Engineer: The target is a nuclear transport factor 2 family protein from Streptomycetaceae: MKTWTEQPAEADVEDTVRRYFEHLRARRIPEAEQLVDHTYTSVRHVLESLWSGSVEADGIVDGEESPFTAGEWERDFSWLDELALADFSWGHTGSHVYVTITYHERVIEVALSFWIKPTDAGWHLSGPATLW

The starting antibody Fv, with VH and VL each numbered sequentially: VH: QVQLQQSGAELVRPGTSVKVSCKASGYTFTVYSMEWIKQRPGQGLEWIGVIDPDYGTTNYNEKFRVKATLTADKSSSTAYMQLSSLTSDDSAVYFCARSFFGYWGQGTLVTVSA VL: DIVMTQAAPSVPVTPGESVSISCRSSKSPLETDEPILPFWFLQRPGQSPQVLIYRDKYRFSGVPDRFSGSGSGTAFTLRISRVEAEDVGVYYCMQATESSRTFGSGTRLEIK

Computed backbone of the complex, before any changes:
Amino acid sequence: MKTWTEQPAEADVEDTVRRYFEHLRARRIPEAEQLVDHTYTSVRHVLESLWSGSVEADGIVDGEESPFTAGEWERDFSWLDELALADFSWGHTGSHVYVTITYHERVIEVALSFWIKPTDAGWHLSGPATLW
Amino acid sequence: QVQLQQSGAELVRPGTSVKVSCKASGYTFTVYSMEWIKQRPGQGLEWIGVIDPDYGTTNYNEKFRVKATLTADKSSSTAYMQLSSLTSDDSAVYFCARSFFGYWGQGTLVTVSA
Amino acid sequence: DIVMTQAAPSVPVTPGESVSISCRSSKSPLETDEPILPFWFLQRPGQSPQVLIYRDKYRFSGVPDRFSGSGSGTAFTLRISRVEAEDVGVYYCMQATESSRTFGSGTRLEIK
Repeated sequence: MKTWTEQPAEADVEDTVRRYFEHLRARRIPEAEQLVDHTYTSVRHVLESLWSGSVEADGIVDGEESPFTAGEWERDFSWLDELALADFSWGHTGSHVYVTITYHERVIEVALSFWIKPTDAGWHLSGPATLW
Repeated sequence: QVQLQQSGAELVRPGTSVKVSCKASGYTFTVYSMEWIKQRPGQGLEWIGVIDPDYGTTNYNEKFRVKATLTADKSSSTAYMQLSSLTSDDSAVYFCARSFFGYWGQGTLVTVSA
Repeated sequence: DIVMTQAAPSVPVTPGESVSISCRSSKSPLETDEPILPFWFLQRPGQSPQVLIYRDKYRFSGVPDRFSGSGSGTAFTLRISRVEAEDVGVYYCMQATESSRTFGSGTRLEIK
């Protein structure tokens, strides 16, 4: 588990979140799990949420099969390359951040929240929770 | 197309209970939380609570914690709100809305009359 | 909980002009561990509310670009440029946290 000896700067957390998504895109799930504590969720739940939001943002035309058909997103993670981390919105104390995500330049109706927690081993990143 | 279809209007007596349904279609029901909102005639919006339909976990506005019970049935993609010990103050339109509030049900009028 | 206050119960506007609708949070960014990122809604008569802006500044899909949101400190604003007749209704702000939602009291937009 990635830890910091002091509460990390916002930029360091943002870089860690970007690397988390880089690992997801490359299907390196154990590496992603070393960056974020998923105690209250799972990588599968995160991917299902992102996929659902991406399908809706894609504007599927009636009669066309979605690029996110059932099962394909589980075998082929390349759809994650089309996601962007559009904005990081911080709480004042630097302990909570919401990540706004776009798919094909459209904001998806899934945002991820992360929080930074002190532990005996140092500070670590927890989540993500799907919000709102 | 995402749709939230609510059950029809209810006319009920004080002291009874009522259960409003919100049937979801057009998306994976377990991915999004479901919100419930109250609006009395001519009044503003009041948040009741939210349910995670996958795990069944809830958060309530403290004002409604005893009044309302939120449940969900994954097999029918339907969220429910039960209101108990009804009084005239419970007469309102009740909405369900999917998280991020981009999609709302049409509203269910509940009228509590002696 | 964070209380959202809309001090103006109504705002008149002439079609084609711009208007701003204000909302104020009871807590500043300096008093909370979570960001303050309000939503804005329009409720037309006899209809369900519809989201216009979420997370302070992001327009929902299909919302015209003449709607914009902004905020600083405890003060948040929905700006509507080139107001049209279809914009008549009640506008609500709402703050959401992971565990709660709090709506403002609403501001009615009236065309003169």

Analyst: Every structure and binding outcome here is a prediction from a modeled interface, not a measurement.

Engineer: The first variant combines VL p.Tyr58Asn and p.Glu98Phe. The tyrosine hydrogen-bonds to target Asp87 and rests against Thr100 and Val107; the glutamate contacts target His96 and hydrogen-bonds to Ser113. Does it at least match the starting baseline?

Analyst: No, it is predicted to fall short. VL Phe98 meets target Trp115 and Ala129, but VL Asn58 only grazes target Thr100 and Val107. Lost hydrogen bonds, including VL Arg55's to target Thr100, may outweigh the new packing.

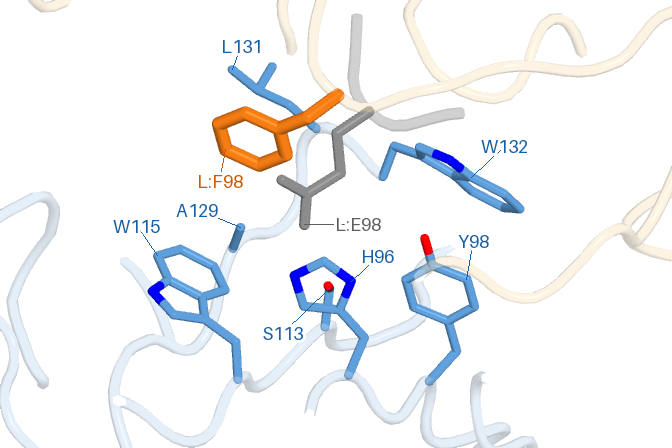
VL p.Glu98Phe (old side chain gray, new orange) is shown with target His96, Ser113 and Trp115 (blue). Dashes in these pictures mark polar contacts in a single prediction; the text counts only contacts that most of the models share.

Engineer: VH Tyr55 has no stable contact, while VL Glu34 touches target His96 and hydrogen-bonds to Tyr98. Would VH p.Tyr55Gln with VL p.Glu34Asp hurt the grip?

Analyst: No, predicted binding improves, making this the baseline. VH Gln55 brushes target Tyr40, and VL Asp34 hydrogen-bonds to target His96. The shorter acid may suit that histidine, though neither replacement is tested alone.

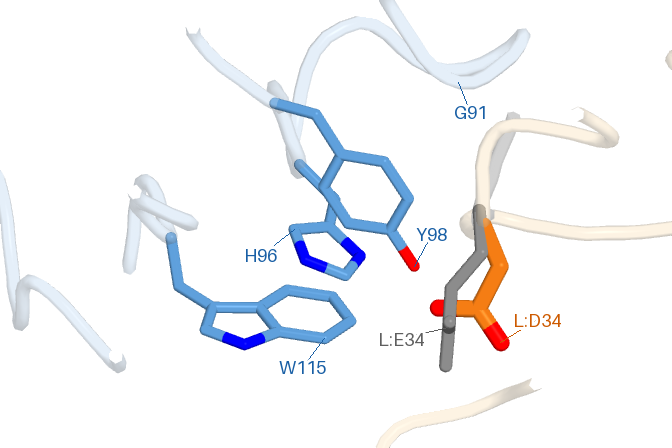
VL p.Glu34Asp appears with target His96 and Tyr98.

Engineer: VH Arg98, in CDR-H3, forms salt bridges with target Glu56 and Glu109; VL Arg101 lies against target Trp132. True or false: VH p.Arg98His with VL p.Arg101Ser binds less tightly.

Analyst: True, far less tightly in the prediction, with no reliable pose. Histidine, shorter and mostly neutral, probably cannot bridge those acids.

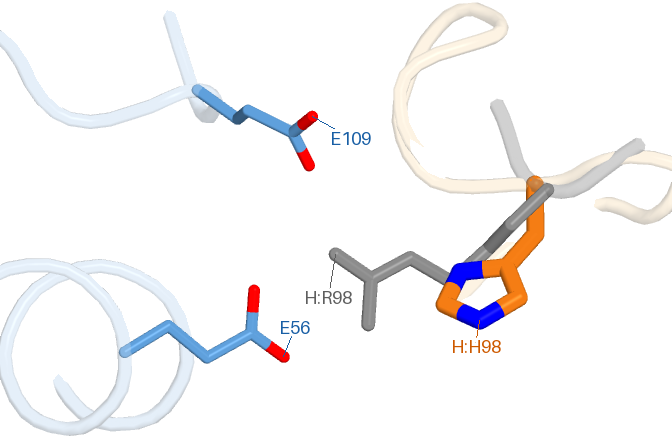
VH p.Arg98His is overlaid on the baseline pose with target Glu56 and Glu109.

Engineer: VH Tyr27 grazes target Glu56; VL Asp33 hydrogen-bonds to target Thr93 and contacts Trp115. Does VH p.Tyr27Arg with VL p.Asp33Asn bind more tightly or more loosely?

Analyst: Much more loosely, the model predicts. Without a dependable pose, contacts cannot explain why.

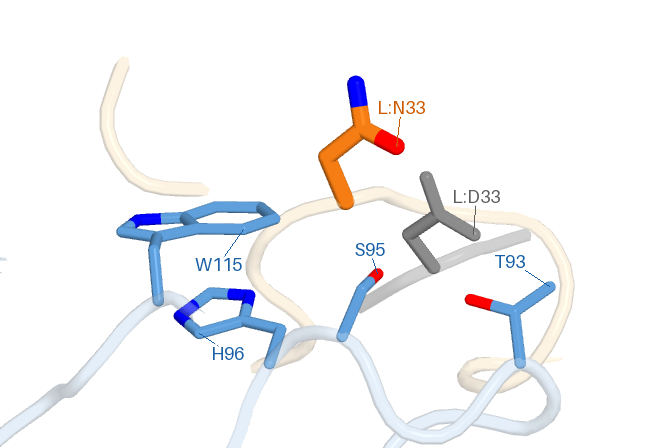
VL p.Asp33Asn is overlaid on the baseline pose with target Thr93 and Trp115.

Engineer: Next come VH p.Gln55Tyr, VL p.Asp34Thr and VL p.Tyr58Val. The old residues respectively brush target Tyr40, hydrogen-bond to His96, and engage Asp87, Thr100 and Val107. Does this strengthen the hold?

Analyst: No, computed binding is far weaker. VH Tyr55 and VL Thr34 make only glancing contacts, and VL Val58 keeps just target Val107. Losing the hydrogen bonds to target His96 and Asp87 plausibly contributes.

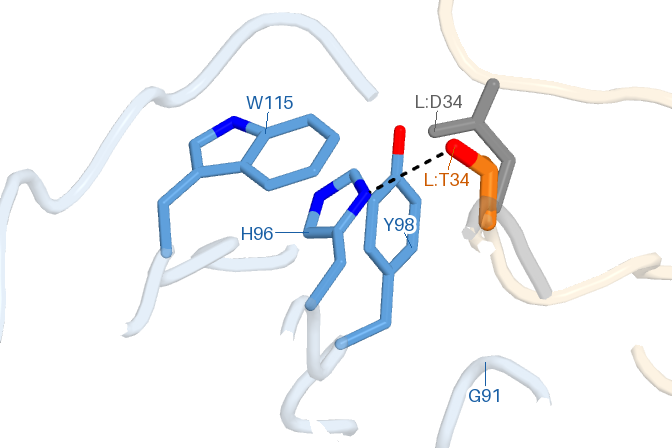
VL p.Asp34Thr appears with target Gly91, His96 and Trp115.

Engineer: In CDR-L1, VL Asp33 hydrogen-bonds to target Thr93, and VL Pro35 nestles against target Ser89, Trp90, Gly91 and Tyr98. Is VL p.Asp33Leu with p.Pro35Tyr at least as good as the baseline?

Analyst: No, it is predicted to fall far short and has no convincing placement. Removing a polar contact and a rigid proline together may unsettle the loop.

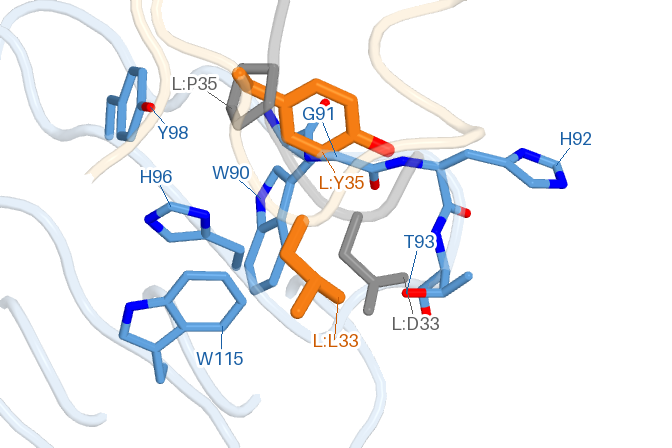
VL p.Asp33Leu and p.Pro35Tyr are overlaid on the baseline pose with target Trp90, Thr93 and Tyr98.

Engineer: VL p.Asp34Tyr, p.Pro35Met and p.Tyr58Val replace that proline and the hydrogen-bond partners of target His96 and Asp87. Would the grip suffer?

Analyst: Yes, it is expected to weaken sharply. No trustworthy pose emerges, so crowding in CDR-L1 is only a guess.

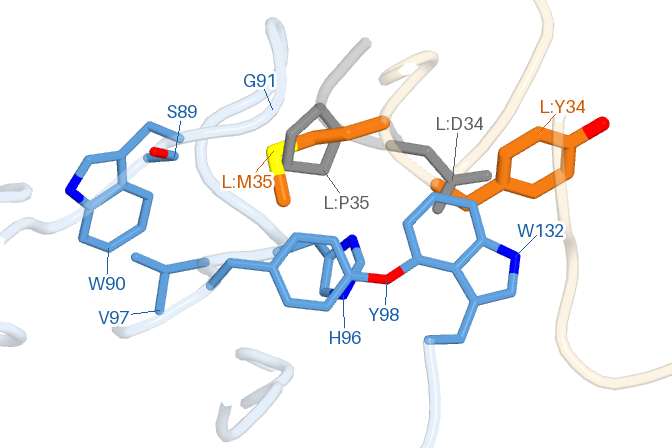
VL p.Asp34Tyr and p.Pro35Met appear with target Trp90, His96 and Tyr98.

Engineer: VL Leu30 leans on target His92, and VL Ala96 on target Trp132. True or false: VL p.Leu30Asp with p.Ala96Gly loosens binding.

Analyst: True, by a large predicted margin. VL Asp30 merely skims the histidine, VL Gly96 has no lasting contact, and VL Asp34 loses its hydrogen bond. The loss of nonpolar packing probably matters.

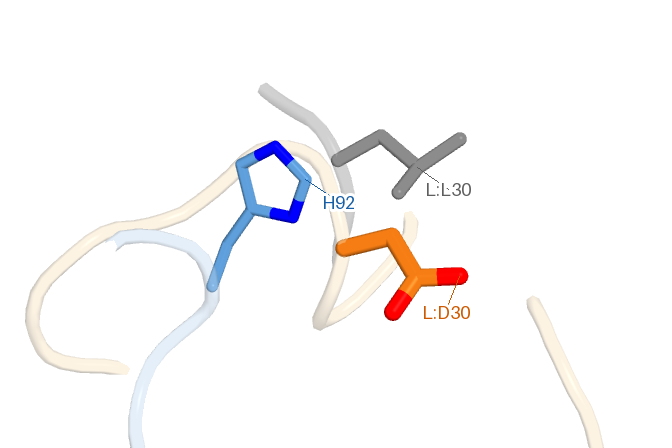
VL p.Leu30Asp appears with target His92.

Engineer: VH Tyr32, in CDR-H1, hydrogen-bonds to target Ser52 and touches Val110; VL Thr97 grazes target Trp132. Is binding tighter or looser with VH p.Tyr32Arg and VL p.Thr97Ser?

Analyst: Tighter in the model, so both join the baseline. VH Arg32 keeps those contacts, adding a hydrogen bond to target Ser52's backbone and a salt bridge to Glu56. VL Ser97 stays peripheral. Charge pairing is the likely, though unisolated, reason.

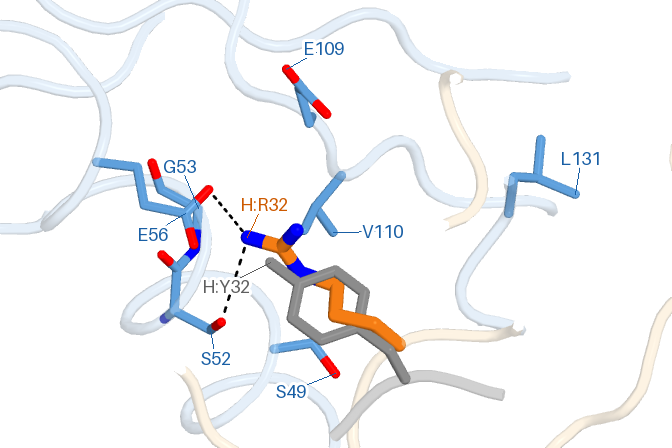
VH p.Tyr32Arg appears with target Ser52, Glu56 and Val110.

Engineer: VL Leu30's backbone now hydrogen-bonds to target His92, and VL Phe39 contacts target Trp132. Do VL p.Leu30Trp and p.Phe39Ala strengthen the hold?

Analyst: No, predicted binding drops steeply. VL Ala39 still reaches target Trp132, but VL Trp30 scarcely meets the histidine, and polar contacts vanish elsewhere. Such large size changes may shift the fit.

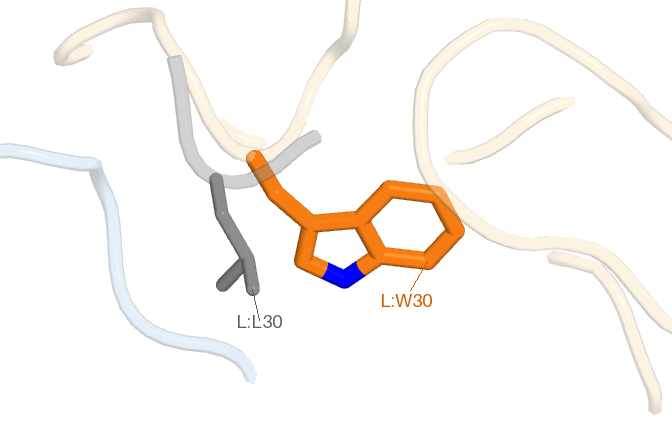
VL p.Leu30Trp is shown with no target residue near enough to draw.

Engineer: VH Ser99 sits against target Trp132, which VL Ser97 brushes. How is binding affected by VH p.Ser99Met with VL p.Ser97Tyr?

Analyst: Hardly at all in the prediction, so the baseline stays. VH Met99 adds target Leu131, while VL Tyr97 has no stable contact and VH Arg32 loses packing. Gains and losses may cancel.

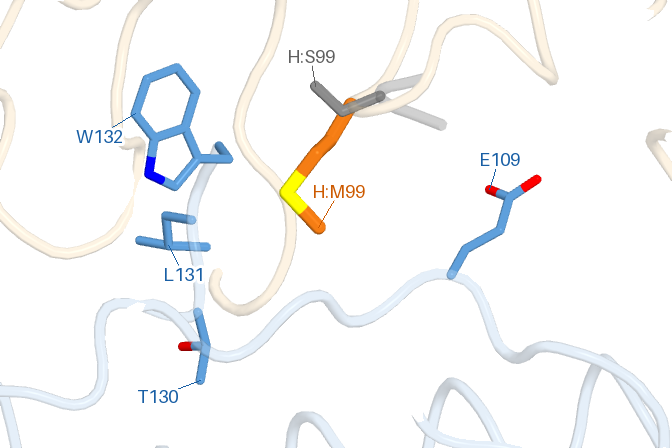
VH p.Ser99Met appears with target Leu131 and Trp132.

Engineer: VH Asp54 skims target His45, VL Leu37 contacts target Tyr98, and VL Pro38 has no steady partner. Does VH p.Asp54Tyr with VL p.Leu37Phe and p.Pro38Ile match the baseline?

Analyst: Yes, and it is predicted to surpass it, becoming the new baseline. VH Tyr54 rests on target His45, VL Phe37 covers target Ser89 and Tyr98, and VL Ile38 remains unengaged. Broader aromatic packing may outweigh the loss of polar contacts to target Asp87.

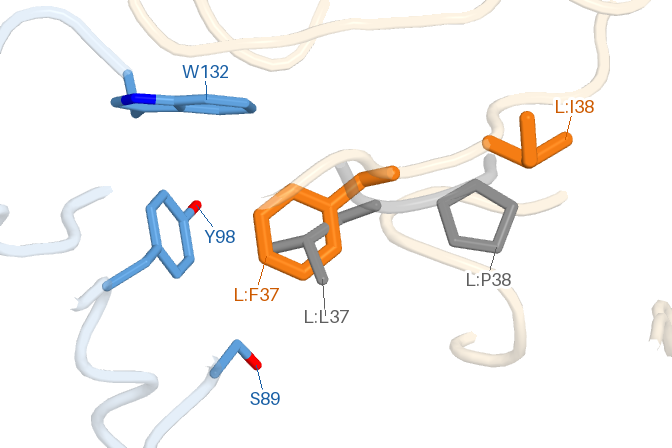
VL p.Leu37Phe and p.Pro38Ile appear with target Ser89, Tyr98 and Trp132.

Engineer: VL Pro35 spans target Ser89 to Gly91 and His96 to Tyr98; VL Arg101 now lacks a stable contact. True or false: VL p.Pro35Arg with p.Arg101Glu binds less tightly.

Analyst: False; modeled binding is roughly equal, and the baseline stands. VL Arg35 keeps most of the packing and hydrogen-bonds to target Trp90 and His96, perhaps compensating for the ring. VL Glu101 just grazes target Trp132.

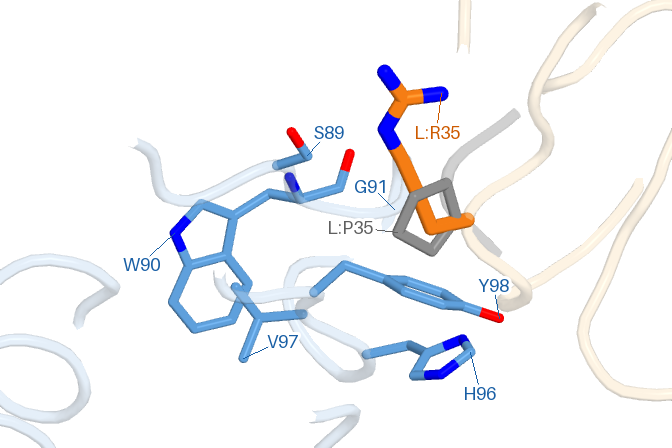
VL p.Pro35Arg appears with target Trp90, His96 and Tyr98.

Engineer: VH Arg98 bridges target Glu56 and Glu109, VH Gly102 brushes the latter, and VL Ala96 touches target Trp132. Do VH p.Arg98Thr, VH p.Gly102Pro and VL p.Ala96Pro tighten or loosen binding?

Analyst: They are predicted to loosen it greatly. VH Pro102 meets target Glu109, but VH Thr98 and VL Pro96 disengage. The arginine's missing salt bridges are again a likely cause.

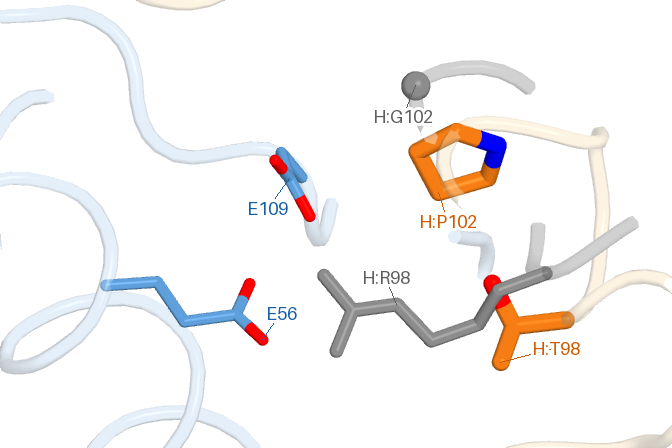
VH p.Arg98Thr and p.Gly102Pro appear with target Glu56 and Glu109.

Engineer: VH Phe100 contacts target Glu109, Val110 and Trp132; VL Tyr58 touches target Val107; VL Ser97 skims target Trp132. Does VH p.Phe100Met with VL p.Tyr58His and p.Ser97Asp strengthen the hold?

Analyst: No, predicted binding stays about level, and the baseline is unchanged. The new residues keep those contacts except target Val110, suggesting that methionine and histidine pack adequately here.

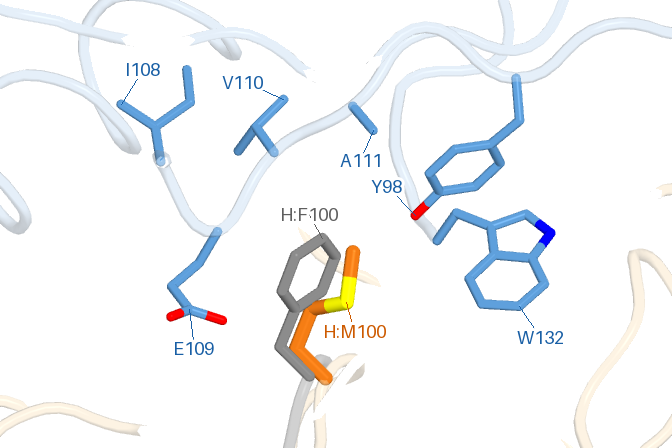
VH p.Phe100Met appears with target Glu109, Val110 and Trp132.

Engineer: Which design is best overall?

Analyst: The one carrying VH p.Tyr32Arg, p.Asp54Tyr and p.Tyr55Gln with VL p.Glu34Asp, p.Leu37Phe, p.Pro38Ile and p.Thr97Ser. Its interface is confidently modeled, and its predicted binding far exceeds the starting design's: VH: QVQLQQSGAELVRPGTSVKVSCKASGYTFTVRSMEWIKQRPGQGLEWIGVIDPYQGTTNYNEKFRVKATLTADKSSSTAYMQLSSLTSDDSAVYFCARSFFGYWGQGTLVTVSA VL: DIVMTQAAPSVPVTPGESVSISCRSSKSPLETDDPIFIFWFLQRPGQSPQVLIYRDKYRFSGVPDRFSGSGSGTAFTLRISRVEAEDVGVYYCMQASESSRTFGSGTRLEIK

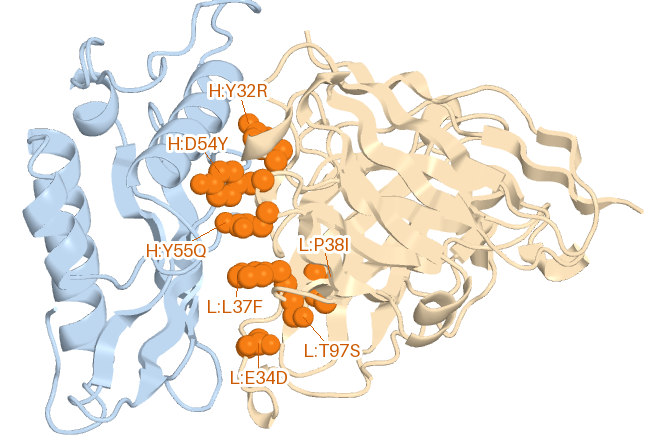
The final complex shows the target in pale blue, the binder in pale orange and the replaced side chains as orange spheres.

Engineer: What does this target want from a binder?

Analyst: Replacements come in groups, so individual roles are inferred. The predictions favor arginines at VH 32 and 98, facing the acidic patch of target Glu56 and Glu109. They favor aromatics at VH 54 and VL 37, against target His45 and Tyr98 respectively, and aspartate at VL 34 for target His96. Around target Trp132, they accept phenylalanine or methionine at VH 100 and favor keeping VL Ala96. VL 35 accommodates proline or arginine against the target's strands.

They disfavor variants that remove VH Arg98, VL Leu30 or VL Asp33, put tyrosine or methionine at VL 35, or trade the ring at VL 58 for asparagine or valine.